# Fitting a nanobody to a charged, polar surface

How do you grip a surface that already gets along with water? Our target, a GST N-terminal domain-containing protein from Burkholderia sp. lig30, presents arginines, glutamates and glutamines among small nonpolar patches. A binder has to repay each polar group it buries for the water it takes away. Every structure and outcome here is computed, not measured.

The target: MLIKALRVGLGQLILLSDAVSRPRPQRRGAQGQANVEKEAARLSLYQFHSCPFCVKTRRALHRLNVPMTLHDAKNDPIARDRLLAGGGKIKVPCLHIQEEGQSRWLYESNAIIAYLEQRFAGIA

The starting nanobody: QVQLQESGGGLVQAGGSLRLSCAVSGITISRYDMYWYRQAPGKQRELVAIIWPGGNIFYADSAKGRFTISRDNTKNTVYLQMDNLKPEDTAVYYCNAETGREDYWGQGTQVTVSS

Folding the sequences together gives this model.
């Protein structure tokens, strides 16, 4: 009971801190942003809303100005089953990458953020 | 418009076979994760099988050894061959495509297995 209450409270503090301190999003020309939206359409992020590593990843997406479909792997059993079957473990954040001929599941917030920066930061 | 339409369901005796089809329009099935789910009365929808863009396949434990997922890219159609059917396989079977941005479901096809 007490440990669960502390975990919930820490999660709410993390969400509040994120809400008031988000970095400013990267600005692009209209064509550049359209290209980002096209590239991002084949990506989705499996995550828990209040998980610190997931918040870190969503902050990076916000800074990079990348629209991202979010799947709730905590409360959505369909999302959780897909994460387990495709990625091999229920661990978040996980970026699902659907490229031609491949379905990739990329774990670890730092690796996900590095991938997103490599793919999107240079788009003007 | 993305549309998924299941067919091939029906009533079959235990030990029998059925082949379900999912005709897809609006997307190219070889580019996306394609799923079969089922939902028995009063139960939660459960995963049956996956075929991934590269052709790799996953089966839930309840389906292993009895069910076979496949696709025909020229017809843009996904199949579920169900052999050695059991009464507990009775459910509405759903085809599903997950495209990153959207999650598309068919209307479902009823499979009823009698003893």
């Amino acid at each position: 009971m007490l440990i669960k209450a502390l975990r919930v409270g820490l999660g709410q503090l993390i969400l509040l801190s994120d809400a008031v301190s988000r970095p400013r999003p990267q600005r692009r020309g209209a064509q550049g942003q359209a290209n980002v939206e096209k590239e991002a359409a084949r990506l989705s992020l499996y995550q828990f809303h209040s998980c610190p590593f997931c918040v870190k990843t969503r902050r990076a997406l916000h800074r990079l100005n990348v629209p991202m479909t979010l799947h709730d792997a905590k409360n959505d059993p369909i999302a959780r089953d897909r994460l387990l079957a495709g990625g091999g473990k229920i661990k978040v954040p996980c970026l699902h990458i659907q490229e031609e001929g491949q379905s990739r599941w990329l774990y670890e917030s730092n690796a996900i953020i590095a991938y997103l920066e490599q793919r999107f930061a240079g788009i003007a | 418009q993305v549309q998924l339409q299941e067919s091939g369901g029906g009533l079959v005796q235990a030990g029998g076979s059925l082949r379900l089809s999912c005709a897809v329009s609006g997307i190219t099935i070889s580019r996306y994760d394609m799923y079969w789910y089922r939902q028995a009365p009063g139960k939660q929808r459960e995963l049956v099988a996956i075929i991934w863009p590269g052709g790799n396949i996953f089966y839930a434990d309840s389906a292993k050894g009895r069910f076979t997922i496949s696709r025909d890219n020229t017809k843009n159609t996904v199949y579920l061959q169900m052999d050695n059917l059991k009464p507990e396989d009775t459910a509405v079977y759903y085809c599903n495509a997950e495209t990153g941005r959207e999650d598309y479901w068919g209307q479902g096809t009823q499979v009823t297995v009698s003893s």

Numbering runs sequentially along each chain, without an antibody scheme. The nanobody's CDR1 loop meets the target's strand residues His96, Gln98 and Ser103. CDR2 covers the target's Ala85, Gly86 and the turn around Gly101, while CDR3 reaches its helical Ala41 and Arg82. Each mutant is built on the best design so far, the incumbent, and all substitutions are in the binder.

## 1. Arg31→Tyr/Glu102→Gly

Arg31 in CDR1 forms a salt bridge with the target's Glu100, while Glu102 in CDR3 has no steady partner. Does this mutant bind worse than the starting design?

No, it is predicted to bind better and becomes the incumbent. Tyr31 rests against the target's Arg42 and Glu100, and Gly102's backbone hydrogen-bonds to its Thr69. The binder's Glu98 also gains bonds to the target's Ser44 and Tyr46. Either substitution could be responsible.

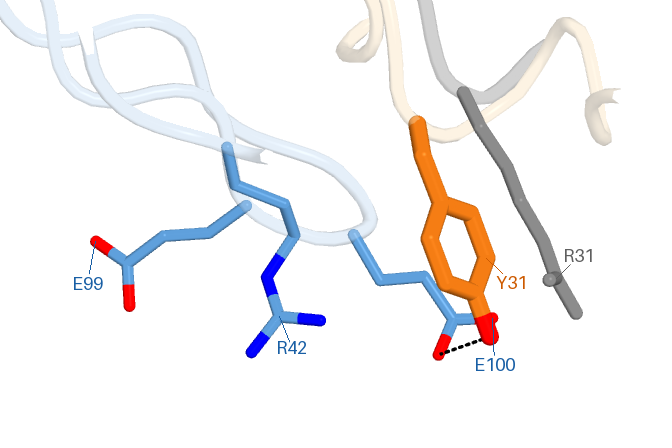
Arg31→Tyr, with the old side chain gray, the new one orange, and the target's Arg42, Glu99 and Glu100 blue. Throughout, dashed lines are the polar contacts of just the one model drawn; the text counts only contacts that most of the models share.

## 2. Asp33→Asn/Tyr35→Trp

In CDR1, Asp33 hydrogen-bonds to the target's His96, Gln98 and Ser103, and Tyr35 leans on its Arg82. What happens to the bound state?

It is predicted to be severely destabilised, and no reliable pose emerges. The lost charge or the bulkier ring could be to blame.

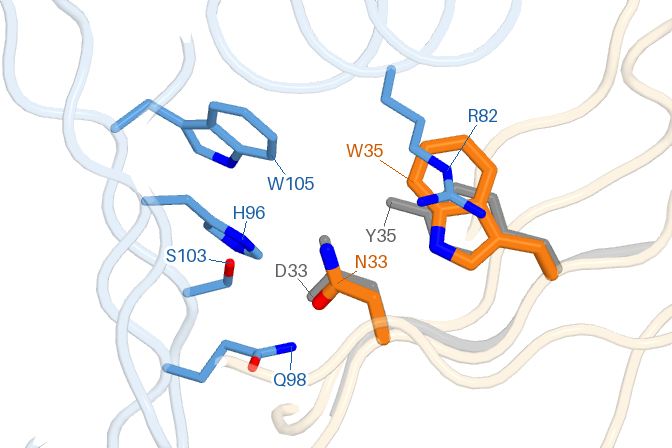
Asp33→Asn/Tyr35→Trp near the target's Arg82, His96, Gln98 and Ser103.

## 3. Gly100→Ser

The backbone of CDR3's Gly100 hydrogen-bonds to the target's Ala41 and Thr69. Say we put serine here: gain, loss or no real change?

A predicted loss. Serine adds hydrogen bonds to the target's backbone at Ala40 and Ala41, but the binder's Arg101 slips off Ala41. Even a small side chain may disturb this close approach.

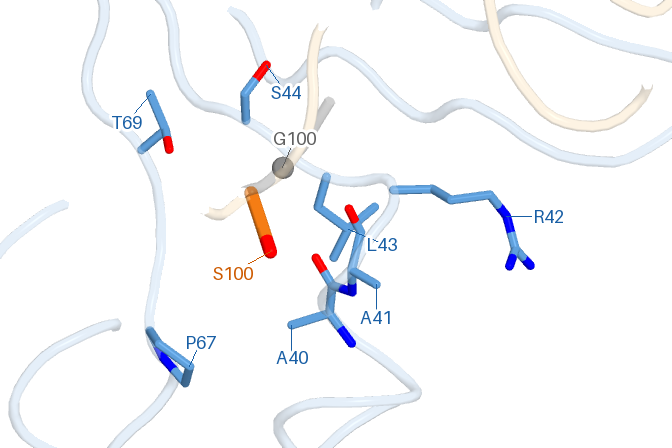
Gly100→Ser beside the target's Ala40, Ala41 and Thr69.

## 4. Gly54→Asp/Gly100→Ala

Gly54 in CDR2 grazes the target's Gly101 and Gln102, while Gly100 holds its Ala41 and Thr69. Does replacing both glycines do anything?

Yes, it sharply weakens predicted binding, leaving no dependable pose. Position 100 is a suspect after the serine result, though the new aspartate may contribute.

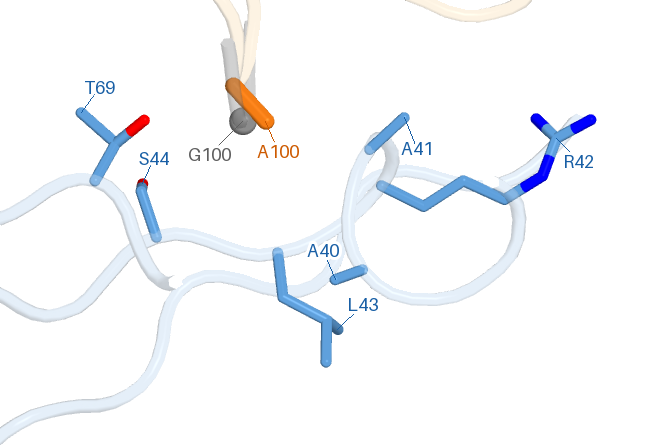
Gly100→Ala beside the target's Ala40, Ala41 and Thr69.

## 5. Glu98→Trp/Asp103→Tyr

Both CDR3 acids form salt bridges with the target's Arg82, and Glu98 also hydrogen-bonds to its Ser44, Tyr46, His71 and His96. Would this mutant be preferred?

No, the incumbent is predicted to bind far better. The mutant cannot be placed with confidence, plausibly because bulky rings cannot replace that charged network.

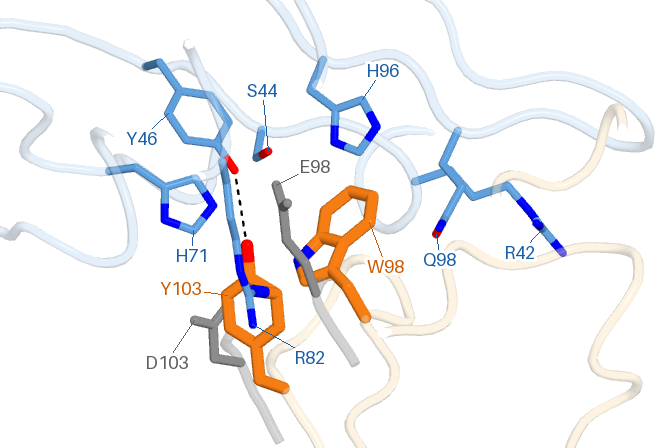
Glu98→Trp/Asp103→Tyr near the target's Tyr46, His71 and Arg82.

## 6. Tyr31→Arg/Arg101→Ser

Tyr31 lies against the target's Arg42 and Glu100, and CDR3's Arg101 against its Ala41. Is this mutant the weaker binder?

Yes, much weaker by prediction, with no convincing pose. Arginine at 31 was workable in the starting design, which hints that shortening residue 101 matters.

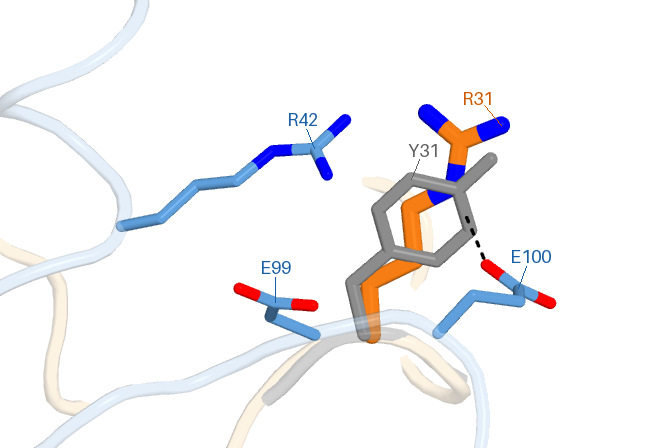
Tyr31→Arg near the target's Arg42 and Glu100.

## 7. Tyr31→Arg/Glu98→Pro

Tyr31 touches the target's Arg42 and Glu100, while Glu98 ties its Arg82 to the nearby strands. How does the complex respond?

The modelled complex is strongly destabilised. Arg31 regains its salt bridge but sits near the like-charged target Arg42. Proline still touches the target's Arg82, yet loses glutamate's salt bridge and side-chain hydrogen bonds, probably a heavy cost.

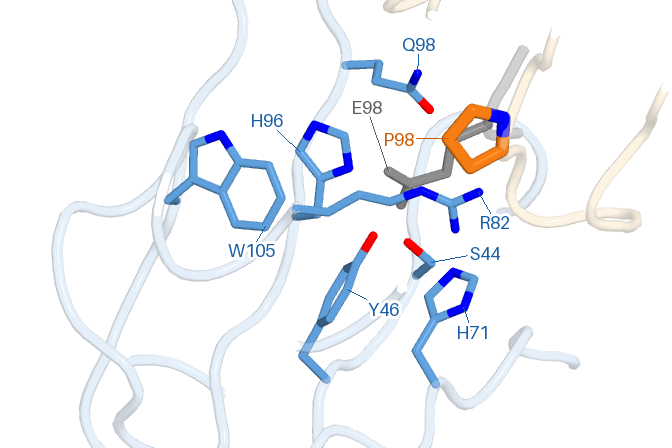
Glu98→Pro among the target's Ser44, Tyr46, His71, Arg82 and His96.

## 8. Tyr32→Trp

Tyr32 in CDR1 only brushes the target's Ala41, Arg42 and Gln98. Suppose we enlarge the ring: gain, loss or neither?

A predicted gain, and Trp32 is carried forward. The indole settles against the target's Arg42 and Gln98, apparently reaching surface that tyrosine leaves uncovered. The gain comes even though Glu98 loses its bond to the target's Ser44.

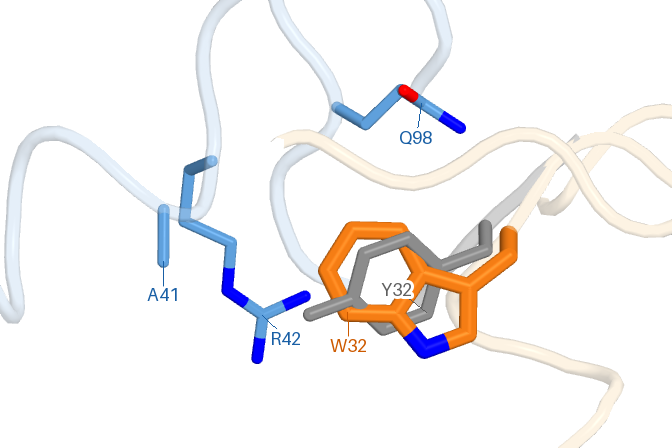
Tyr32→Trp beside the target's Ala41, Arg42 and Gln98.

## 9. Pro53→Ile

Pro53 in CDR2 sits on the target's Gly101, Gln102 and Ser103. Does isoleucine make any difference?

Yes, it strengthens predicted binding and joins the incumbent. Ile53 trades contact with the target's Ser103 for Gln98, suggesting a better nonpolar fit across the turn. Elsewhere, Tyr31's backbone bonds to the target's Arg42, and framework Leu47 meets its Asp81.

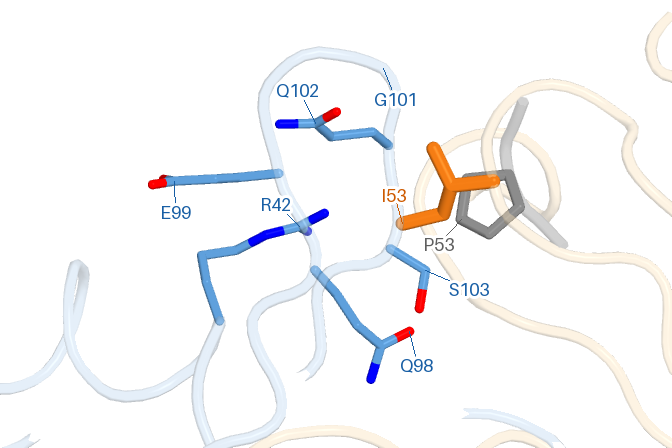
Pro53→Ile near the target's Gln98, Gly101, Gln102 and Ser103.

## 10. Ile53→Ser

Ile53 now covers the target's Gln98, Gly101 and Gln102. Would serine engage them better?

No, the incumbent is heavily favored in the prediction. Serine hydrogen-bonds to the target's backbone at Gln102 and Ser103, but the packing goes, as does Tyr31's bond to the target's Arg42. Nonpolar cover seems worth more here.

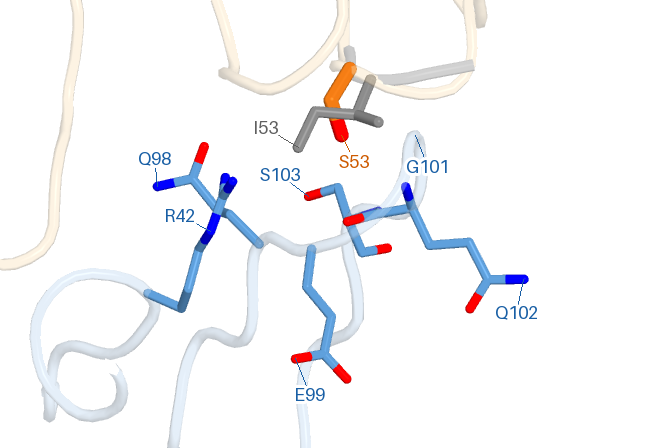
Ile53→Ser near the target's Gln98, Gln102 and Ser103.

## 11. Glu98→Arg/Gly102→Tyr

Glu98 pairs with the target's Arg82, while Gly102 now scarcely reaches its Thr69. Does this mutant bind worse?

Yes, far worse in the model. Arg98 puts positive charge beside the target's Arg82, and Tyr102 makes little contact. The pose shifts, and Trp32 loses its hold. Charge repulsion is a likely contributor.

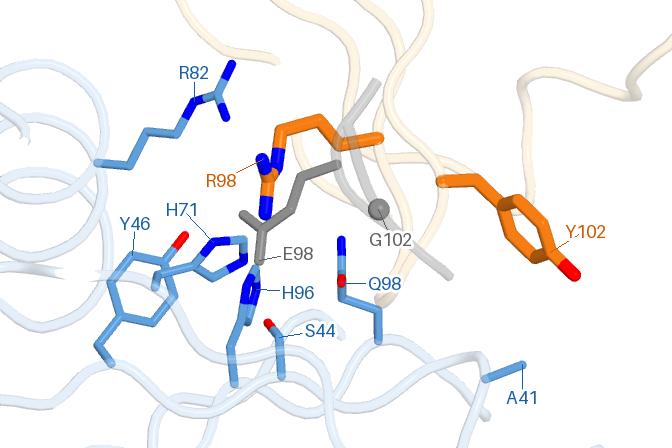
Glu98→Arg/Gly102→Tyr near the target's Ala41, His71 and Arg82.

## 12. Tyr31→His/Gly100→Tyr

Tyr31 bonds through its backbone to the target's Arg42, as Gly100 does to Ala41 and Thr69. How does the bound state fare?

It is predicted to be much less stable. His31 keeps its bond, whereas Tyr100 loses the one to the target's Ala41 and takes Arg101's place against that residue. Crowding at 100 is the likelier cause.

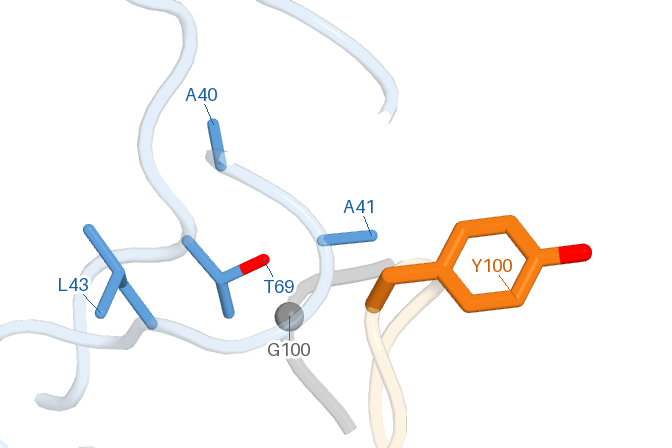
Gly100→Tyr beside the target's Ala40, Ala41 and Thr69.

## 13. Ile53→Val/Asp103→Gln

Ile53 reaches the target's Gln98, and Asp103 pairs with its Arg82. If we make both substitutions, do we gain, lose or break even?

We lose heavily, by prediction. Valine falls short of the target's Gln98, and glutamine reduces the salt bridge to a hydrogen bond. Glu98's packing loosens too. Both substitutions may contribute.

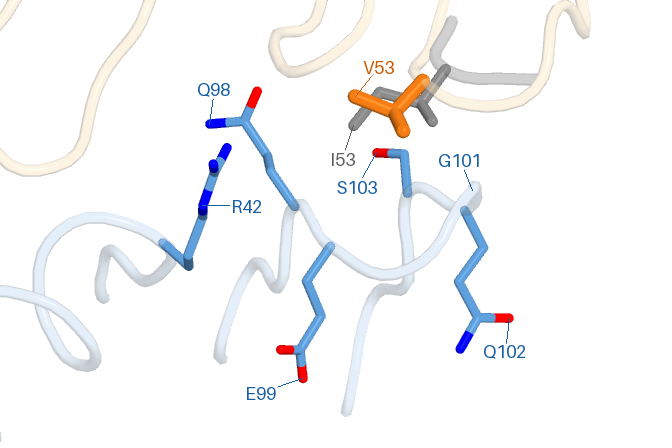
Ile53→Val near the target's Gln98, Gly101 and Ser103.

## 14. Ile53→His/Arg101→Trp

Ile53 lies across the target's turn at Gly101, and Arg101 rests on its Ala41. Do rings at these positions affect binding?

Yes, predicted binding drops steeply. Yet His53 keeps the packing and adds hydrogen bonds to the target's backbone, while Trp101 still touches its Ala41. The contacts do not explain this loss.

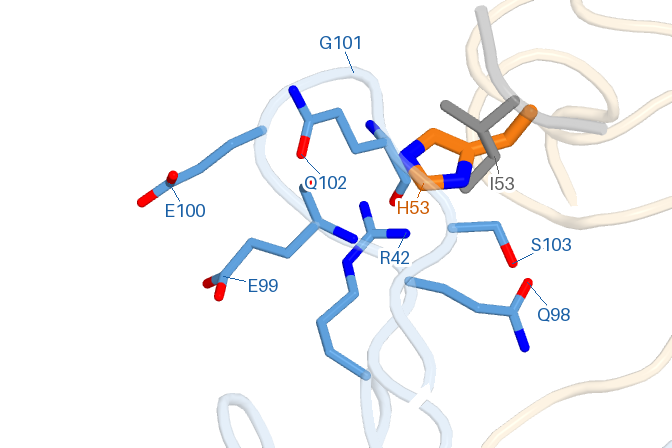
Ile53→His near the target's Gln98, Glu99 and Gln102.

## 15. Arg101→Phe

Arg101's only steady partner is the target's Ala41. Would phenylalanine be preferred there?

No, the incumbent is expected to bind better. Phe101 keeps the same contact, so the cause is unclear, though arginine's charge or flexibility may matter.

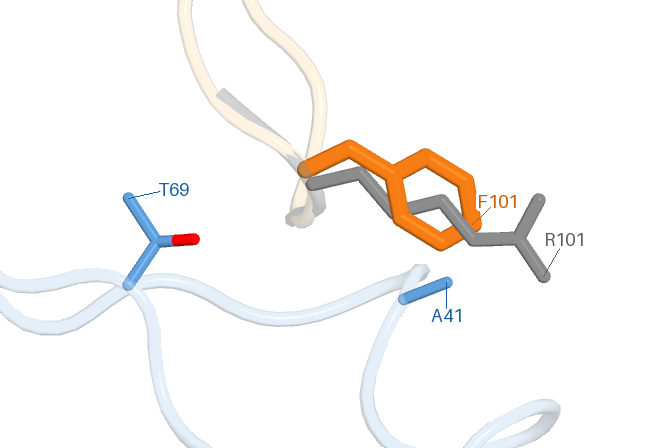
Arg101→Phe near the target's Ala41 and Thr69.

## 16. Tyr31→Lys/Gly54→Thr

Tyr31's backbone holds the target's Arg42, and Gly54 skims its Gly101. Is this mutant worse at binding?

No, the two are predicted to be comparable, and the incumbent stays. Both contacts persist, although the binder's Trp52 leaves the target's Ala85. A backbone bond at 31 can presumably accommodate different side chains.

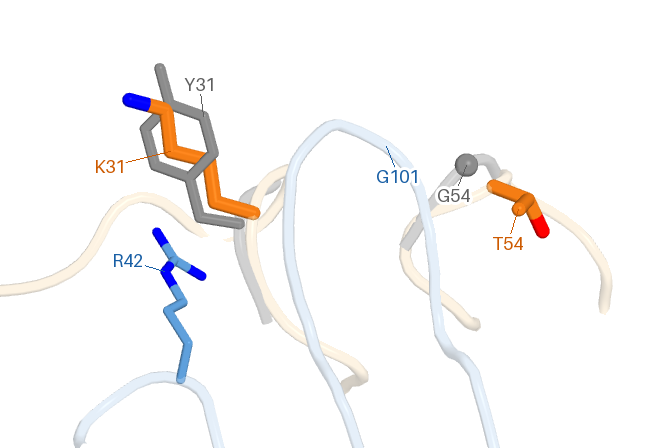
Tyr31→Lys/Gly54→Thr near the target's Arg42 and Gly101.

## 17. Gly100→Trp

Gly100 lies backbone to backbone with the target's Ala41. What does tryptophan do to the complex?

It greatly destabilises the predicted complex. The ring touches the target's Ala41, but the backbone bond there disappears, along with the contacts of Arg101 and Leu47. This lone substitution supports the idea that space is tight.

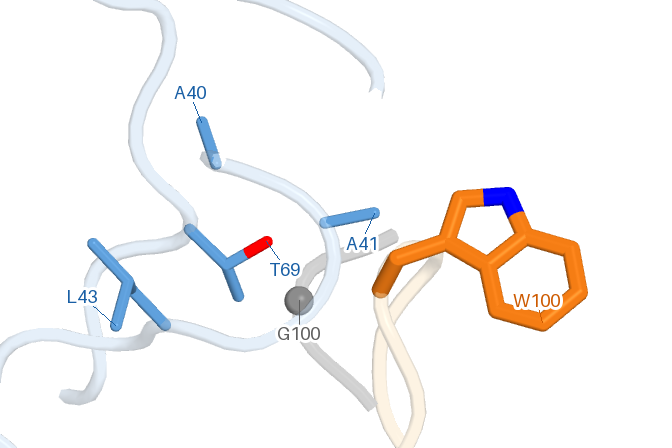
Gly100→Trp beside the target's Ala40, Ala41 and Thr69.

## 18. Gly100→Arg/Asp103→Glu

Gly100 bonds to the target's Ala41 and Thr69, and Asp103 to its Arg82. Say we lengthen both: gain, loss or no change?

A large predicted loss. Glu103 preserves the salt bridge, but Arg100 gives up both backbone bonds, and Glu98's packing loosens. Losing glycine probably explains much of this.

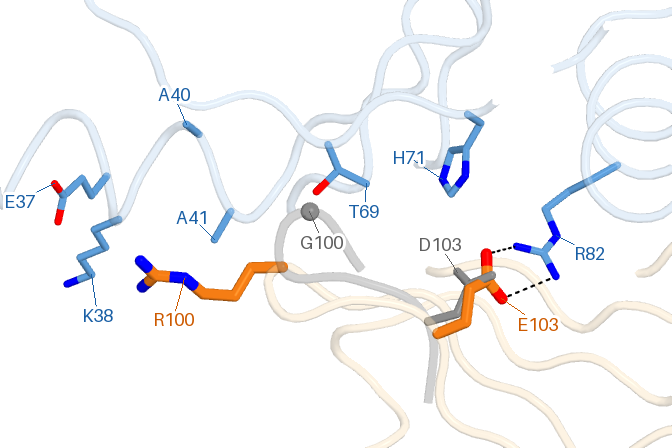
Gly100→Arg/Asp103→Glu near the target's Ala41, Thr69 and Arg82.

## 19. Tyr31→Leu/Tyr35→Asn

Tyr31 bonds through its backbone to the target's Arg42, and Tyr35 leans on its Arg82. Does replacing both rings do anything?

Yes, it strengthens predicted binding, and both substitutions are kept. Leu31 retains the backbone bond, Asn35 hardly touches the target's Arg82, and framework Tyr37 gains a hydrogen bond to its Ile78 backbone. Less bulk at 35 may let the framework settle, but neither substitution is tested alone.

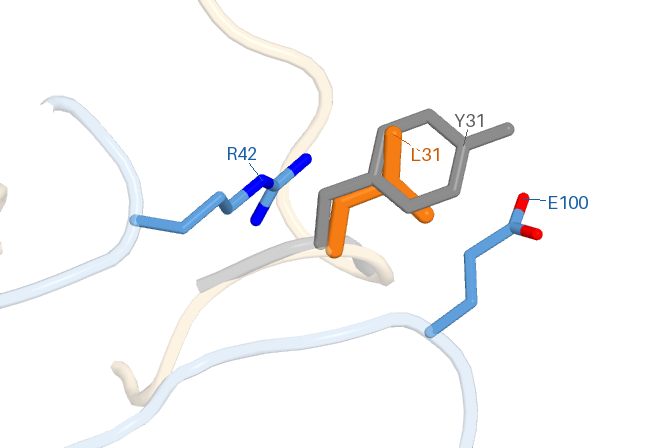
Tyr31→Leu near the target's Arg42 and Glu100.

## What this target wants

The best design carries Arg31→Leu/Tyr32→Trp/Tyr35→Asn/Pro53→Ile/Glu102→Gly. It has a confidently modelled interface and is predicted to bind far better than the start.

Its sequence: QVQLQESGGGLVQAGGSLRLSCAVSGITISLWDMNWYRQAPGKQRELVAIIWIGGNIFYADSAKGRFTISRDNTKNTVYLQMDNLKPEDTAVYYCNAETGRGDYWGQGTQVTVSS

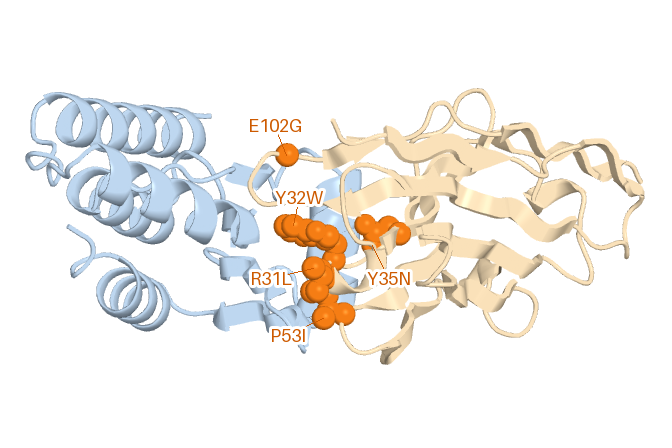
The final complex, with the target pale blue, the binder pale orange and the side chains that differ from the start as orange spheres.

The predictions favor a polar core with close packing around it. The binder's Glu98 and Asp103 pair with the target's Arg82, while Glu98 and Asp33 hydrogen-bond into its strands. Every mutant that alters one of these acids fares much worse, although always alongside another substitution.

Around that core, the models prefer tryptophan at binder position 32 against the target's Arg42 and Gln98, isoleucine at 53 across its turn, glycine at 100 and arginine at 101. Position 31 is more forgiving, and 35 need not be aromatic. The binder's Trp52 and Phe58 cover the target's Ala85, and its Tyr37 and Trp105 cover the target's Ile78, though none of these is varied.

The predictions argue against any side chain at binder position 100, positive charge facing the target's Arg82, and trading the packing at 53 for extra hydrogen bonds.